# Walking a Nanobody Across a Helical Protein Surface

The target is an inner membrane protein from Bacteroidota, and the sequence shown may be only one of its domains. The binder is a nanobody, a single antibody domain that reaches its target mostly through three loops, CDR1 to CDR3.

Target sequence: MEDVIKYDFSFTASSLRRNDMVMVAKNLIGREKLNLEQELGRGKGATGKRILRECNKRIAKLTHEQIDLLIDGDLITQNHMAFLAICKLHSFIRDFVVDVVREKLLVYDYGLTEGEYISFYRRKAELHSEMESLKESTQRKIKQVTFKILEQAGLIDGVKTKVIQAQILDHKVCRTIVSDDKEWLKVFLLTDQDINSWTEY

Starting nanobody: QVQLVESGGGLVQAGGSLRLSCAASGSILSAYQVGWYRQAPGKQRELVAAITGGGYTSYADSVKGRFTISRDNAKNTVYLQMNSLKPGDTAVYYCNLRDTEDGIAFFYWGQGTQVTVSS

The two are predicted to dock like this:
């Protein structure tokens, strides 16, 4: 058992949530003074509290530099920073992306299939006892939200077609990841050669 | 409770230098990523420099080569050495510490220290 890291599927309550992540990050650095629970829940306090908790957990995984890019980056960069935060917080997503999606891209096999997701899920369930008791509806939600996050982050072209997309990262994004831990570049499907060729500024 | 106290600000002529300090109580700074932010009147607060627990540093493009962030673990203090100061560096400078409690990020801020660069 692999086993210092238990999977947490709280991401199923949320998708990528780029706009919400940006709103929360701006509040945290003091640019805005909003009632975040009200704003995120659109007046529904319980919904807003749940969204705020997830956004805060995701932001907690980013460095100060990465938070800066989440706030002030272009749309693609904001999606990439939100995705990085998800991968850092939710090992299930990281593992699927690195162990399945990236490996397929590395051998020029761009068609991601549901069978590959199901095979991955079953392998992880053997190692993660927290997955054994999940209801079928929960398992279906995990799958649905996993692919939605990949679509919103640009790693696949759509949840139905699932064509894997090579990523072009802004130079600043790459720099902040190399300064943090360059292995995180793998969640953006970069090859070991590309990762090893980066130099720190 | 975590308290951050900035010091070292003041009035300085363009081209001059200042050293800001961020001292912490109630927390050990070496366990955290620490950032310096600044906010000029009428402007958005912006990240200036950061240092990780492992000692890796980063800088905003506008200050790279002029500012140096460092940490003294024995004194539980983070410094910002500011050289070749420009009037555009005029701002209140804030030290920021990110902590996590029950899986939720908390950001602690100091009260700020004023830096004024005259031409």
């Amino acid at each position: 058992m692999e086993d210092v890291i238990k999977y947490d599927f709280s991401f199923t309550a949320s998708s990528l949530r780029r706009n919400d992540m940006v709103m929360v990050a701006k509040n945290l650095i003091g640019r805005e003074k909003l009632n975040l629970e009200q704003e995120l829940g659109r007046g529904k306090g319980a919904t807003g509290k749940r969204i705020l908790r997830e956004c805060n957990k995701r932001i907690a995984k980013l460095t100060h530099e990465q938070i800066d890019l989440l706030i002030d980056g272009d749309l693609i960069t904001q999606n990439h920073m939100a995705f990085l935060a998800i991968c850092k917080l939710h090992s299930f997503i990281r593992d699927f992306v690195v162990d399945v999606v990236r490996e397929k891209l590395l051998v020029y096999d761009y068609g991601l299939t549901e069978g590959e997701y199901i095979s991955f899920y079953r392998r992880k369930a053997e190692l993660h006892s927290e997955m054994e008791s999940l209801k079928e509806s929960t398992q279906r939600k995990i799958k649905q939200v996993t692919f939605k996050i990949l679509e919103q982050a640009g790693l696949i072209d759509g949840v139905k077609t699932k064509v894997i997309q090579a990523q072009i990262l802004d130079h600043k994004v790459c720099r902040t990841i190399v300064s943090d831990d360059k292995e995180w570049l793998k969640v953006f499907l970069l090859t070991d050669q590309d990762i090893n060729s980066w130099t720190e500024y | 409770q975590v308290q951050l106290v900035e010091s070292g600000g003041g009035l300085v002529q363009a081209g001059g230098s200042l050293r800001l300090s961020c001292a912490a109580s109630g927390s050990i700074l070496s366990a955290y990523q620490v950032g310096w932010y600044r906010q000029a009147p009428g402007k958005q607060r912006e990240l200036v420099a950061a240092i990780t627990g492992g000692g890796y540093t980063s800088y905003a493009d506008s200050v790279k080569g002029r500012f140096t962030i460092s940490r003294d673990n024995a004194k539980n203090t983070v410094y910002l050495q500011m050289n070749s100061l420009k009037p555009g560096d005029t701002a209140v400078y804030y030290c920021n510490l990110r902590d996590t409690e029950d899986g939720i990020a908390f950001f602690y801020w100091g009260q700020g220290t004023q830096v004024t660069v005259s031409s």

Residues are numbered sequentially along each chain shown, not by an antibody numbering scheme.

The site poses a mixed chemical problem. Target helices and a connecting loop present greasy side chains (L28, I29, I67), a small alanine (A60) and a central histidine (H64). Around them lie charges of both signs: R31, R53, K57, K172 and R175 are basic, E65 and D68 acidic. A binder must bury nonpolar surface here without stranding polar groups or placing like charges together.

The starting nanobody spreads over all of this. Its CDR1 residue Q33 and framework residue Y37 meet target H64, while D61 forms a salt bridge with target K172. In CDR3, F107 sits among L28, I59 and I67, A105 rests on A60, and R98 hydrogen-bonds to the target backbone. One weak spot is K64, whose positive charge lies close to target R175.

Both the structures and the effects described below are computed predictions at the binding interface, not laboratory measurements. Each candidate is compared with the running best, which begins as the starting nanobody.

## G35S

The first candidate replaces a CDR1 glycine with serine. Predicted affinity falls steeply, so the starting design remains the running best. G35 makes only a light contact with target H64, and with serine there the model no longer settles on a reliable placement for the binder. Glycine has no side chain, so even a small addition may crowd this spot.

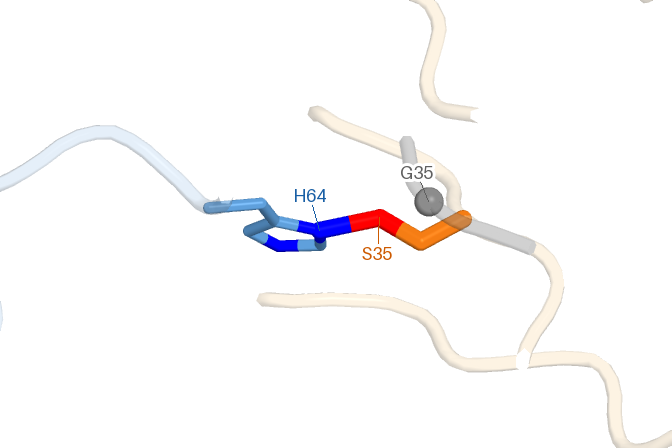
G35S near target H64, with the old side chain in gray, the new one in orange and the target's residues in blue. Dashes in these pictures mark polar contacts in a single prediction; the text follows the consensus of the predictions, so the two can differ.

## Q33S

Still in CDR1, this candidate exchanges Q33 for serine. A steep fall in predicted affinity follows, and the running best is unchanged. Q33 lies against target T63 and H64, and its side chain hydrogen-bonds to the backbone of H64. The serine version has no dependable predicted pose. Serine is also polar but much shorter, so it probably cannot span the same distance.

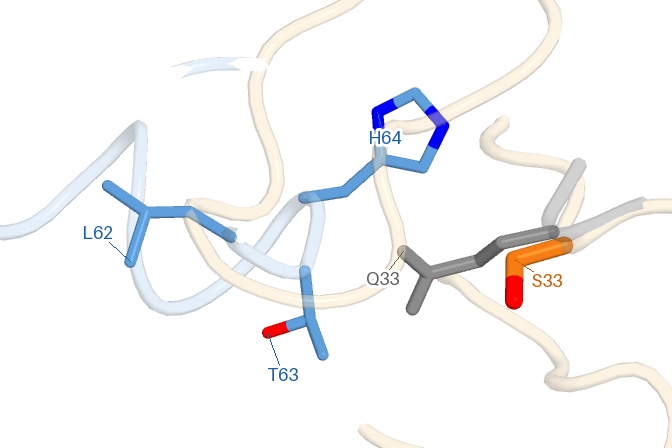
Q33S laid onto the earlier design's pose, with target L62, T63 and H64.

## R98F

Here a CDR3 arginine becomes phenylalanine. Predicted affinity rises plainly, and R98F becomes the running best. R98 had hydrogen-bonded through its side chain to the backbone of target A60 and L62 while resting on A60. F98 gives up those bonds and lies against H64 and I67 instead. Elsewhere, the backbone of A105 gains a hydrogen bond to target N56, and F107 reaches I29. The likely reason is that a nonpolar aromatic ring suits this largely greasy patch better than a charged chain.

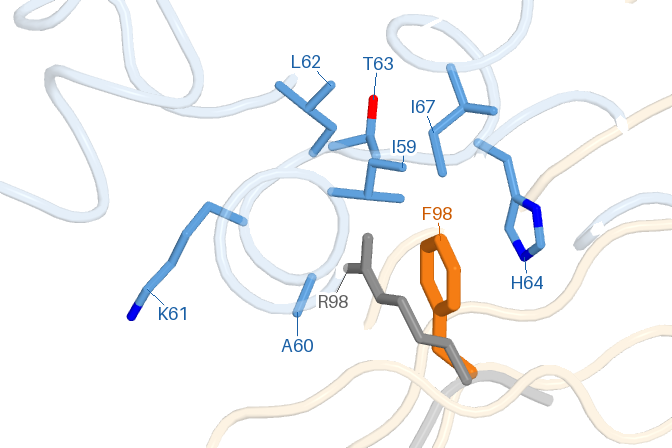
R98F, with target I59, A60, K61, L62, T63, H64 and I67.

## N96Y

With F98 in place, the next candidate turns N96 in CDR3 into tyrosine. Its predicted affinity drops sharply, and the R98F design stays the running best. N96 both hydrogen-bonds to and rests against target H64, a compact polar contact near the center of the site. With tyrosine, the predicted placement becomes unreliable. Tyrosine can still hydrogen-bond, so its much greater bulk is the likelier problem.

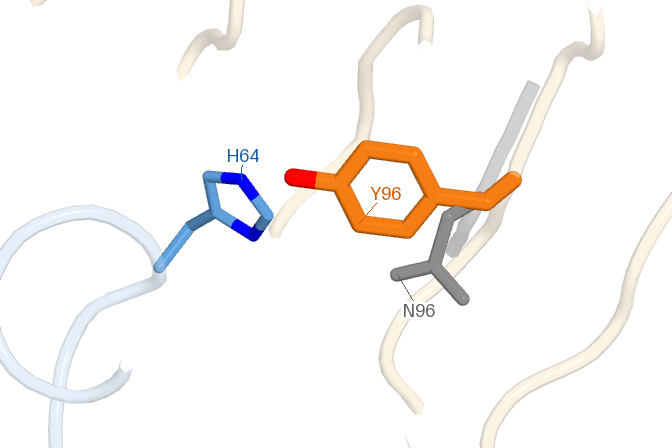
N96Y, with target H64.

## Y56R

Next comes a CDR2 replacement, tyrosine to arginine at position 56. Predicted affinity stays about level, and the running best is not replaced. Y56 only grazes target S179. R56 settles against S179, hydrogen-bonds to its backbone and forms a salt bridge with target E200. On paper that is a richer set of contacts, and they do not explain why the prediction fails to improve.

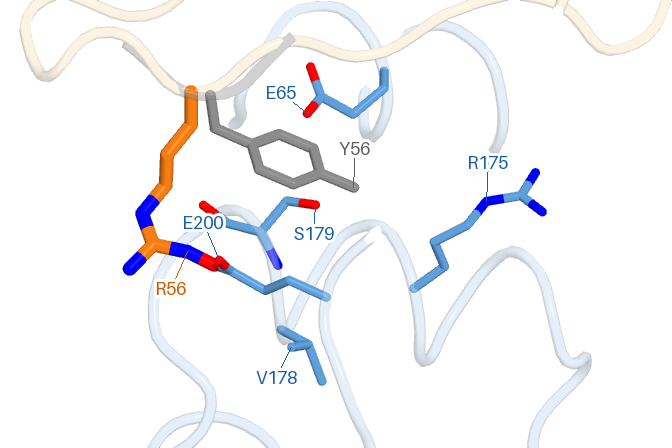
Y56R, with target E65, R175, V178, S179 and E200.

## T100V

This candidate swaps a CDR3 threonine for valine, two side chains of nearly the same size and shape. Predicted affinity rises by a large margin, making R98F+T100V the running best. The listed contact is the same before and after: residue 100 lies against target A60. What changes is polarity, since valine has a methyl group where threonine has a hydroxyl. A fully nonpolar side chain may simply be more at home against alanine.

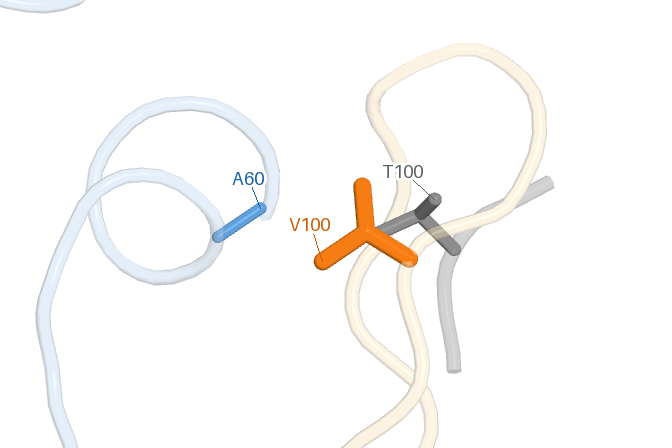
T100V, with target A60.

## A105Q

Attention moves to A105, also in CDR3, replaced here by glutamine. Predicted affinity falls far below the running best, which carries on unchanged. In that design A105 nestles against target A60 while its backbone hydrogen-bonds to target N56. With glutamine, no trustworthy pose emerges. A long polar side chain probably does not fit where a single methyl group sat.

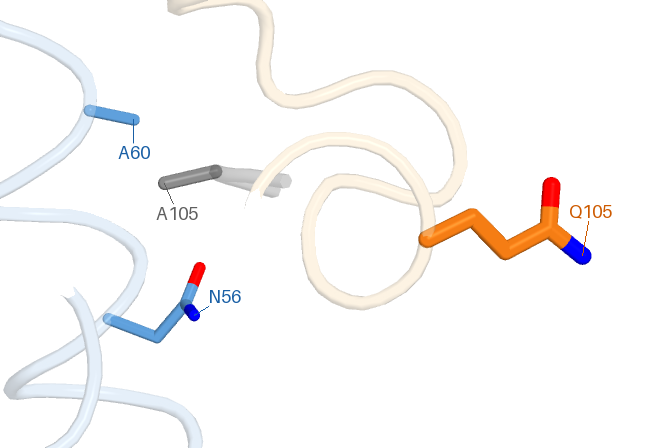
A105Q laid onto the earlier design's pose, with target N56 and A60.

## Q33N

Position 33 returns, this time as asparagine, which carries the same amide group as glutamine on a shorter chain. Predicted affinity again falls steeply, leaving the running best as it was. Q33 now hydrogen-bonds to the backbone of both L62 and H64 on the target and touches T63 and H64. The asparagine version loses its reliable placement. As the amide is retained, reach appears to matter here, which also fits the result for Q33S.

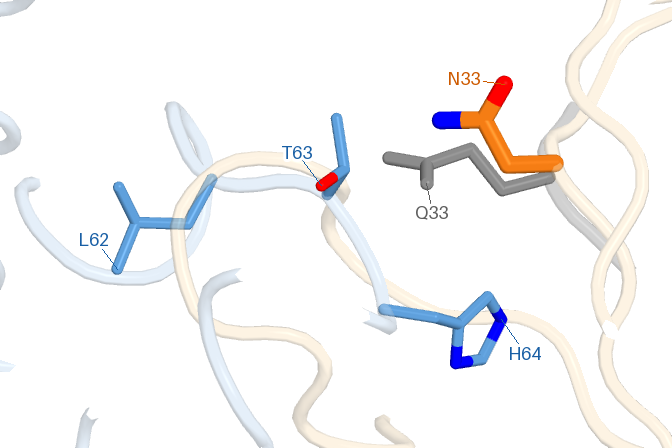
Q33N laid onto the earlier design's pose, with target L62, T63 and H64.

## A105G

This candidate trims A105 to glycine. The result is a large fall in predicted affinity, and alanine stays in the running best. G105 merely brushes target N56, losing both the backbone hydrogen bond and the contact with A60. The disturbance spreads: D61 loses its salt bridge with target K172, L47 leaves D68, and F98 trades H64 for I59. Losing alanine's methyl group, and with it some nonpolar contact, plausibly loosens this part of the loop.

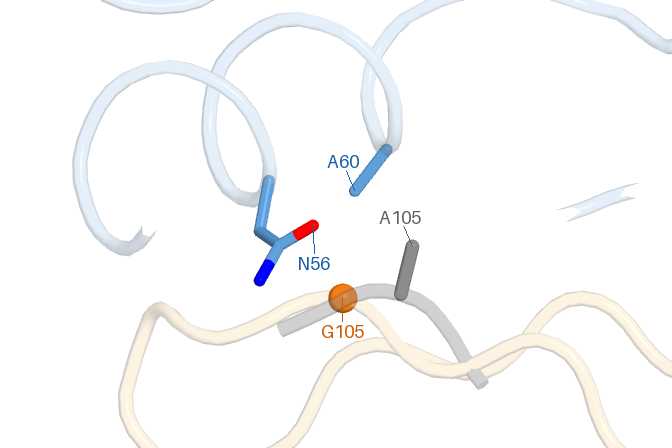
A105G, with target N56 and A60.

## G35R+A105P

Two replacements arrive together: arginine for G35 in CDR1 and proline for A105 in CDR3. Predicted affinity falls steeply, and neither is carried forward. G35 barely meets target H64, whereas A105 contacts A60 and, through its backbone, N56. With both changed, the model finds no reliable pose. Arginine's bulk at a glycine position is a plausible cause, but this pair alone cannot divide the blame.

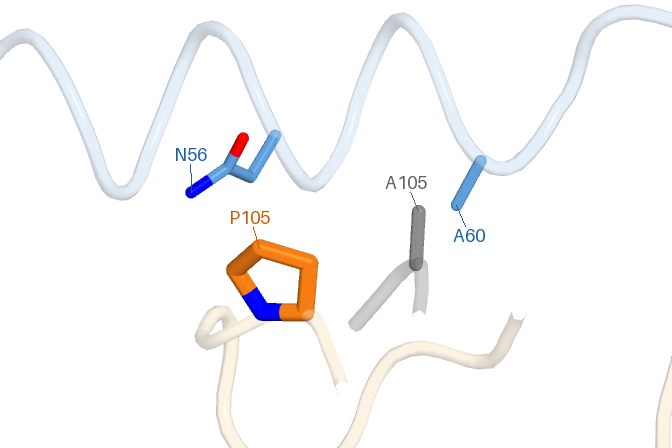
The A105P part of this candidate, with target N56 and A60.

## A105T

Threonine now takes the place of A105. Predicted affinity drops a long way, so the running best holds. T105 keeps the contact with target A60, but the backbone hydrogen bond to N56 disappears. D61 also loses its salt bridge with K172, and I104 loses its contact with K57. K64 moves away from R175, a relief from like charges that does not rescue the candidate. Threonine's extra bulk may push the loop out of its earlier position.

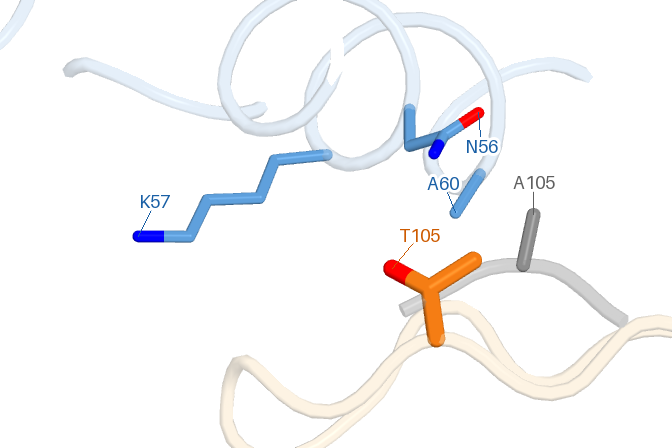
A105T, with target N56, K57 and A60.

## I104Y+F107Y

Two CDR3 side chains become tyrosine at once. Predicted affinity falls steeply, and the running best keeps both originals. Y104 exchanges I104's contact with target K57 for packing and a hydrogen bond with R53. F107 had touched L28, I29, H64 and I67, whereas Y107 keeps only L28. Tyrosine's added hydroxyl may sit poorly among those greasy neighbors, though the two effects are not separated.

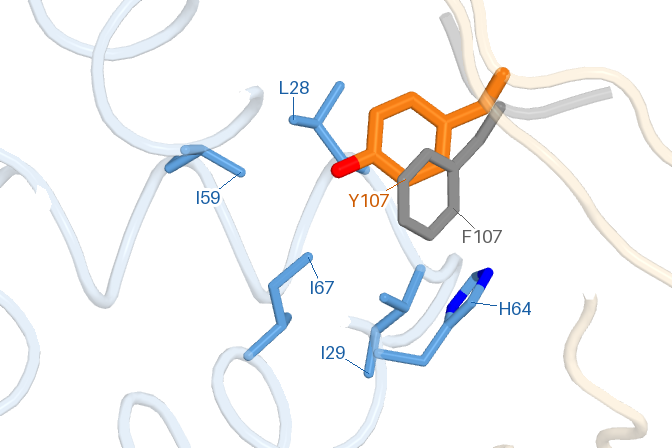
The F107Y part of this candidate, with target L28, I29, I59, H64 and I67.

## S58L

In CDR2, leucine replaces S58. The predicted affinity is much lower, and serine remains in the running best. S58 lies against target E65, a negatively charged residue. With leucine, the predicted pose is no longer dependable. A larger, nonpolar side chain is probably a poor neighbor for that acid.

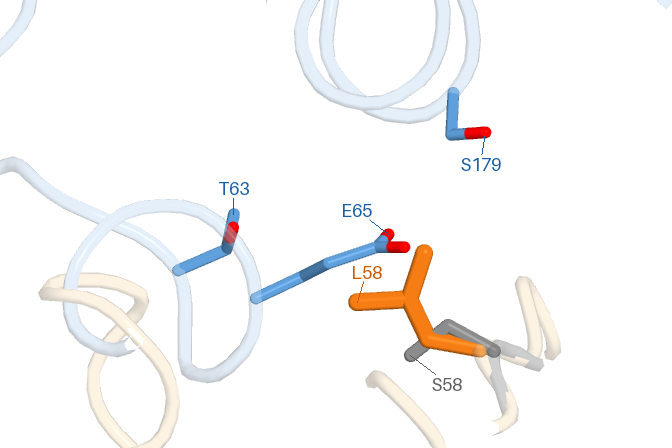
S58L laid onto the earlier design's pose, with target T63, E65 and S179.

## V34K+S58R

This candidate combines lysine for V34 in CDR1 with arginine for S58 in CDR2. Once more predicted affinity falls steeply, and the running best stands. V34 has only slight contact with target H64, while S58 rests on E65. Arginine's positive charge could in principle attract E65, yet no reliable pose results. Both new side chains are larger and charged, which may be too much to accommodate, but their separate effects are unknown.

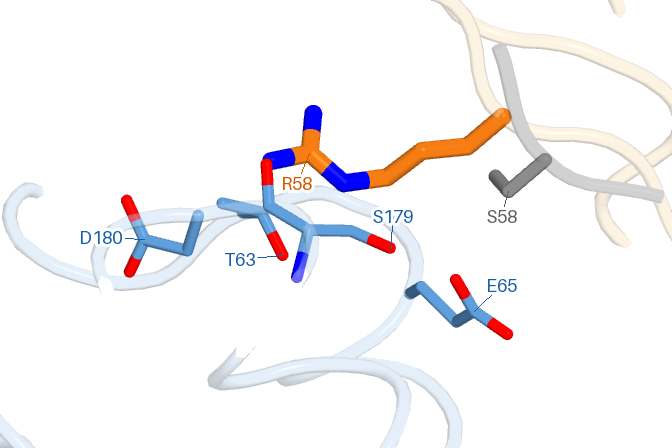
The S58R part of this candidate, with target T63, E65, S179 and D180.

## F98M+E101I

Position 98 changes again, from phenylalanine to methionine, alongside isoleucine for E101. Predicted affinity rises plainly, and the pair joins T100V in the new running best. The contacts do not readily explain it. F98 had lain against target A60, H64 and I67, while M98 only skims those residues and L62. F107 loses I67, and residue 101 has no steady target contact before or after. The gain belongs to the pair, with no way to assign it to either.

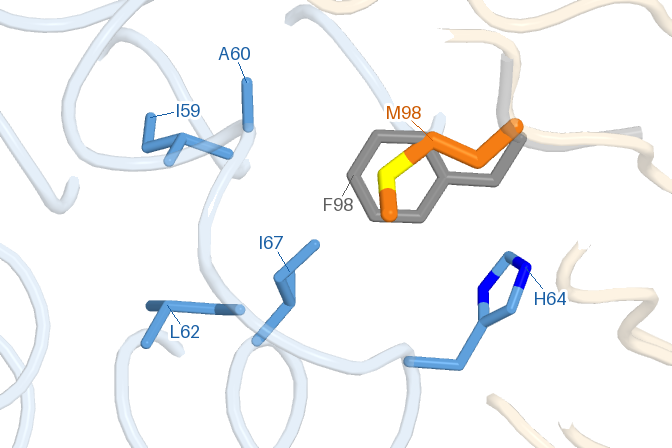
The F98M part of this candidate, with target I59, A60, L62, H64 and I67.

## A105P

Proline at 105 is now tried alone, on the updated running best. Predicted affinity falls plainly, and A105 is kept. P105 touches more of the target, reaching L28 and N56 as well as A60. It loses the backbone hydrogen bond to N56, however, and I104 loses K57. Proline's ring restricts the backbone, so the added packing may not repay the lost bond.

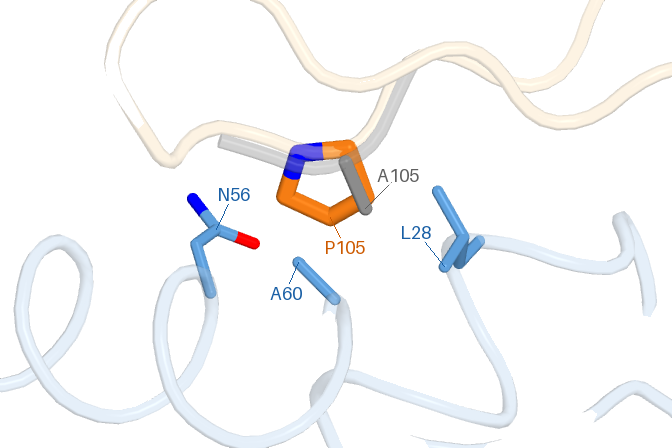
A105P, with target L28, N56 and A60.

## G54A+A105P

The same proline is paired here with alanine for G54 in CDR2. Predicted affinity again falls plainly, and the running best remains in place. Residue 54 has no steady target contact in either form. P105 repeats its earlier pattern, touching L28, N56 and A60 without the backbone bond to N56. The backbone of Q33 gains a hydrogen bond to H64, but A50 loses H64 and I104 loses K57. The missing N56 bond is again a likely contributor, while any effect of G54A stays unresolved.

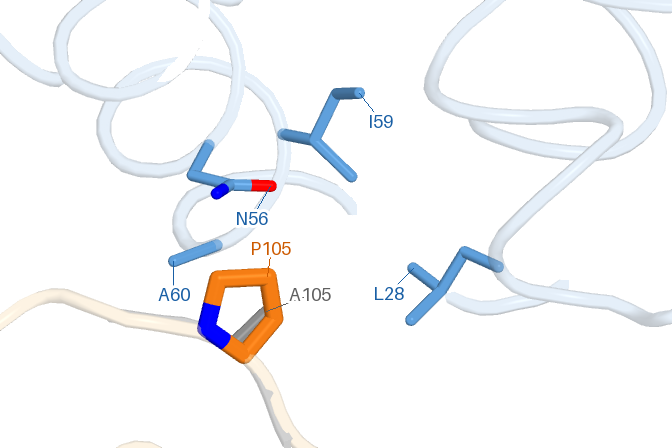
The A105P part of this candidate, with target L28, N56, I59 and A60.

## The overall best design

The overall best is the starting nanobody with R98M+T100V+E101I, and its predicted affinity is far above the start's.

Final nanobody: QVQLVESGGGLVQAGGSLRLSCAASGSILSAYQVGWYRQAPGKQRELVAAITGGGYTSYADSVKGRFTISRDNAKNTVYLQMNSLKPGDTAVYYCNLMDVIDGIAFFYWGQGTQVTVSS

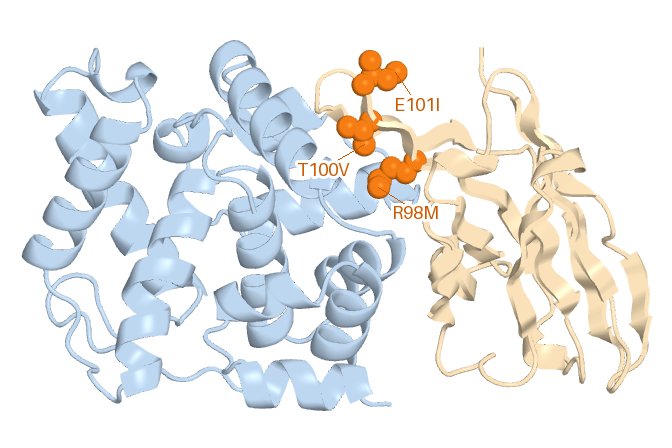
The whole final complex, with the target in pale blue, the binder in pale orange and the side chains that differ from the start as orange spheres.

## What this target wants from a binder

The predictions favor a nonpolar CDR3 center. Valine at 100 against target A60 is the clearest gain, since it was tried alone. At 98, phenylalanine improves on arginine; methionine is also compatible with a strong design, though its own share is tied up with E101I. F107 is best left as a plain aromatic among L28, I29 and H64, a cautious lesson because its tyrosine version came with I104Y.

Position 105 calls for alanine: small enough to rest on A60, with its backbone bonded to N56. Glutamine, glycine, threonine and proline all lower predicted affinity, so extra packing there is no substitute.

Around H64, the predictions favor keeping Q33 for its reach, N96 for its compact polarity and G35 for its lack of a side chain. S58 should stay small beside E65; leucine fails alone, and arginine fails in company with V34K. Y56 has more freedom, but added polar contacts there bring no predicted benefit. D61 is worth preserving for its salt bridge with K172, which disappears in two of the weaker candidates.

What to avoid, then, is bulk in tight places, shortened side chains where reach matters, and changes that disturb the CDR3 backbone. A longer list of contacts does not by itself mean stronger predicted binding.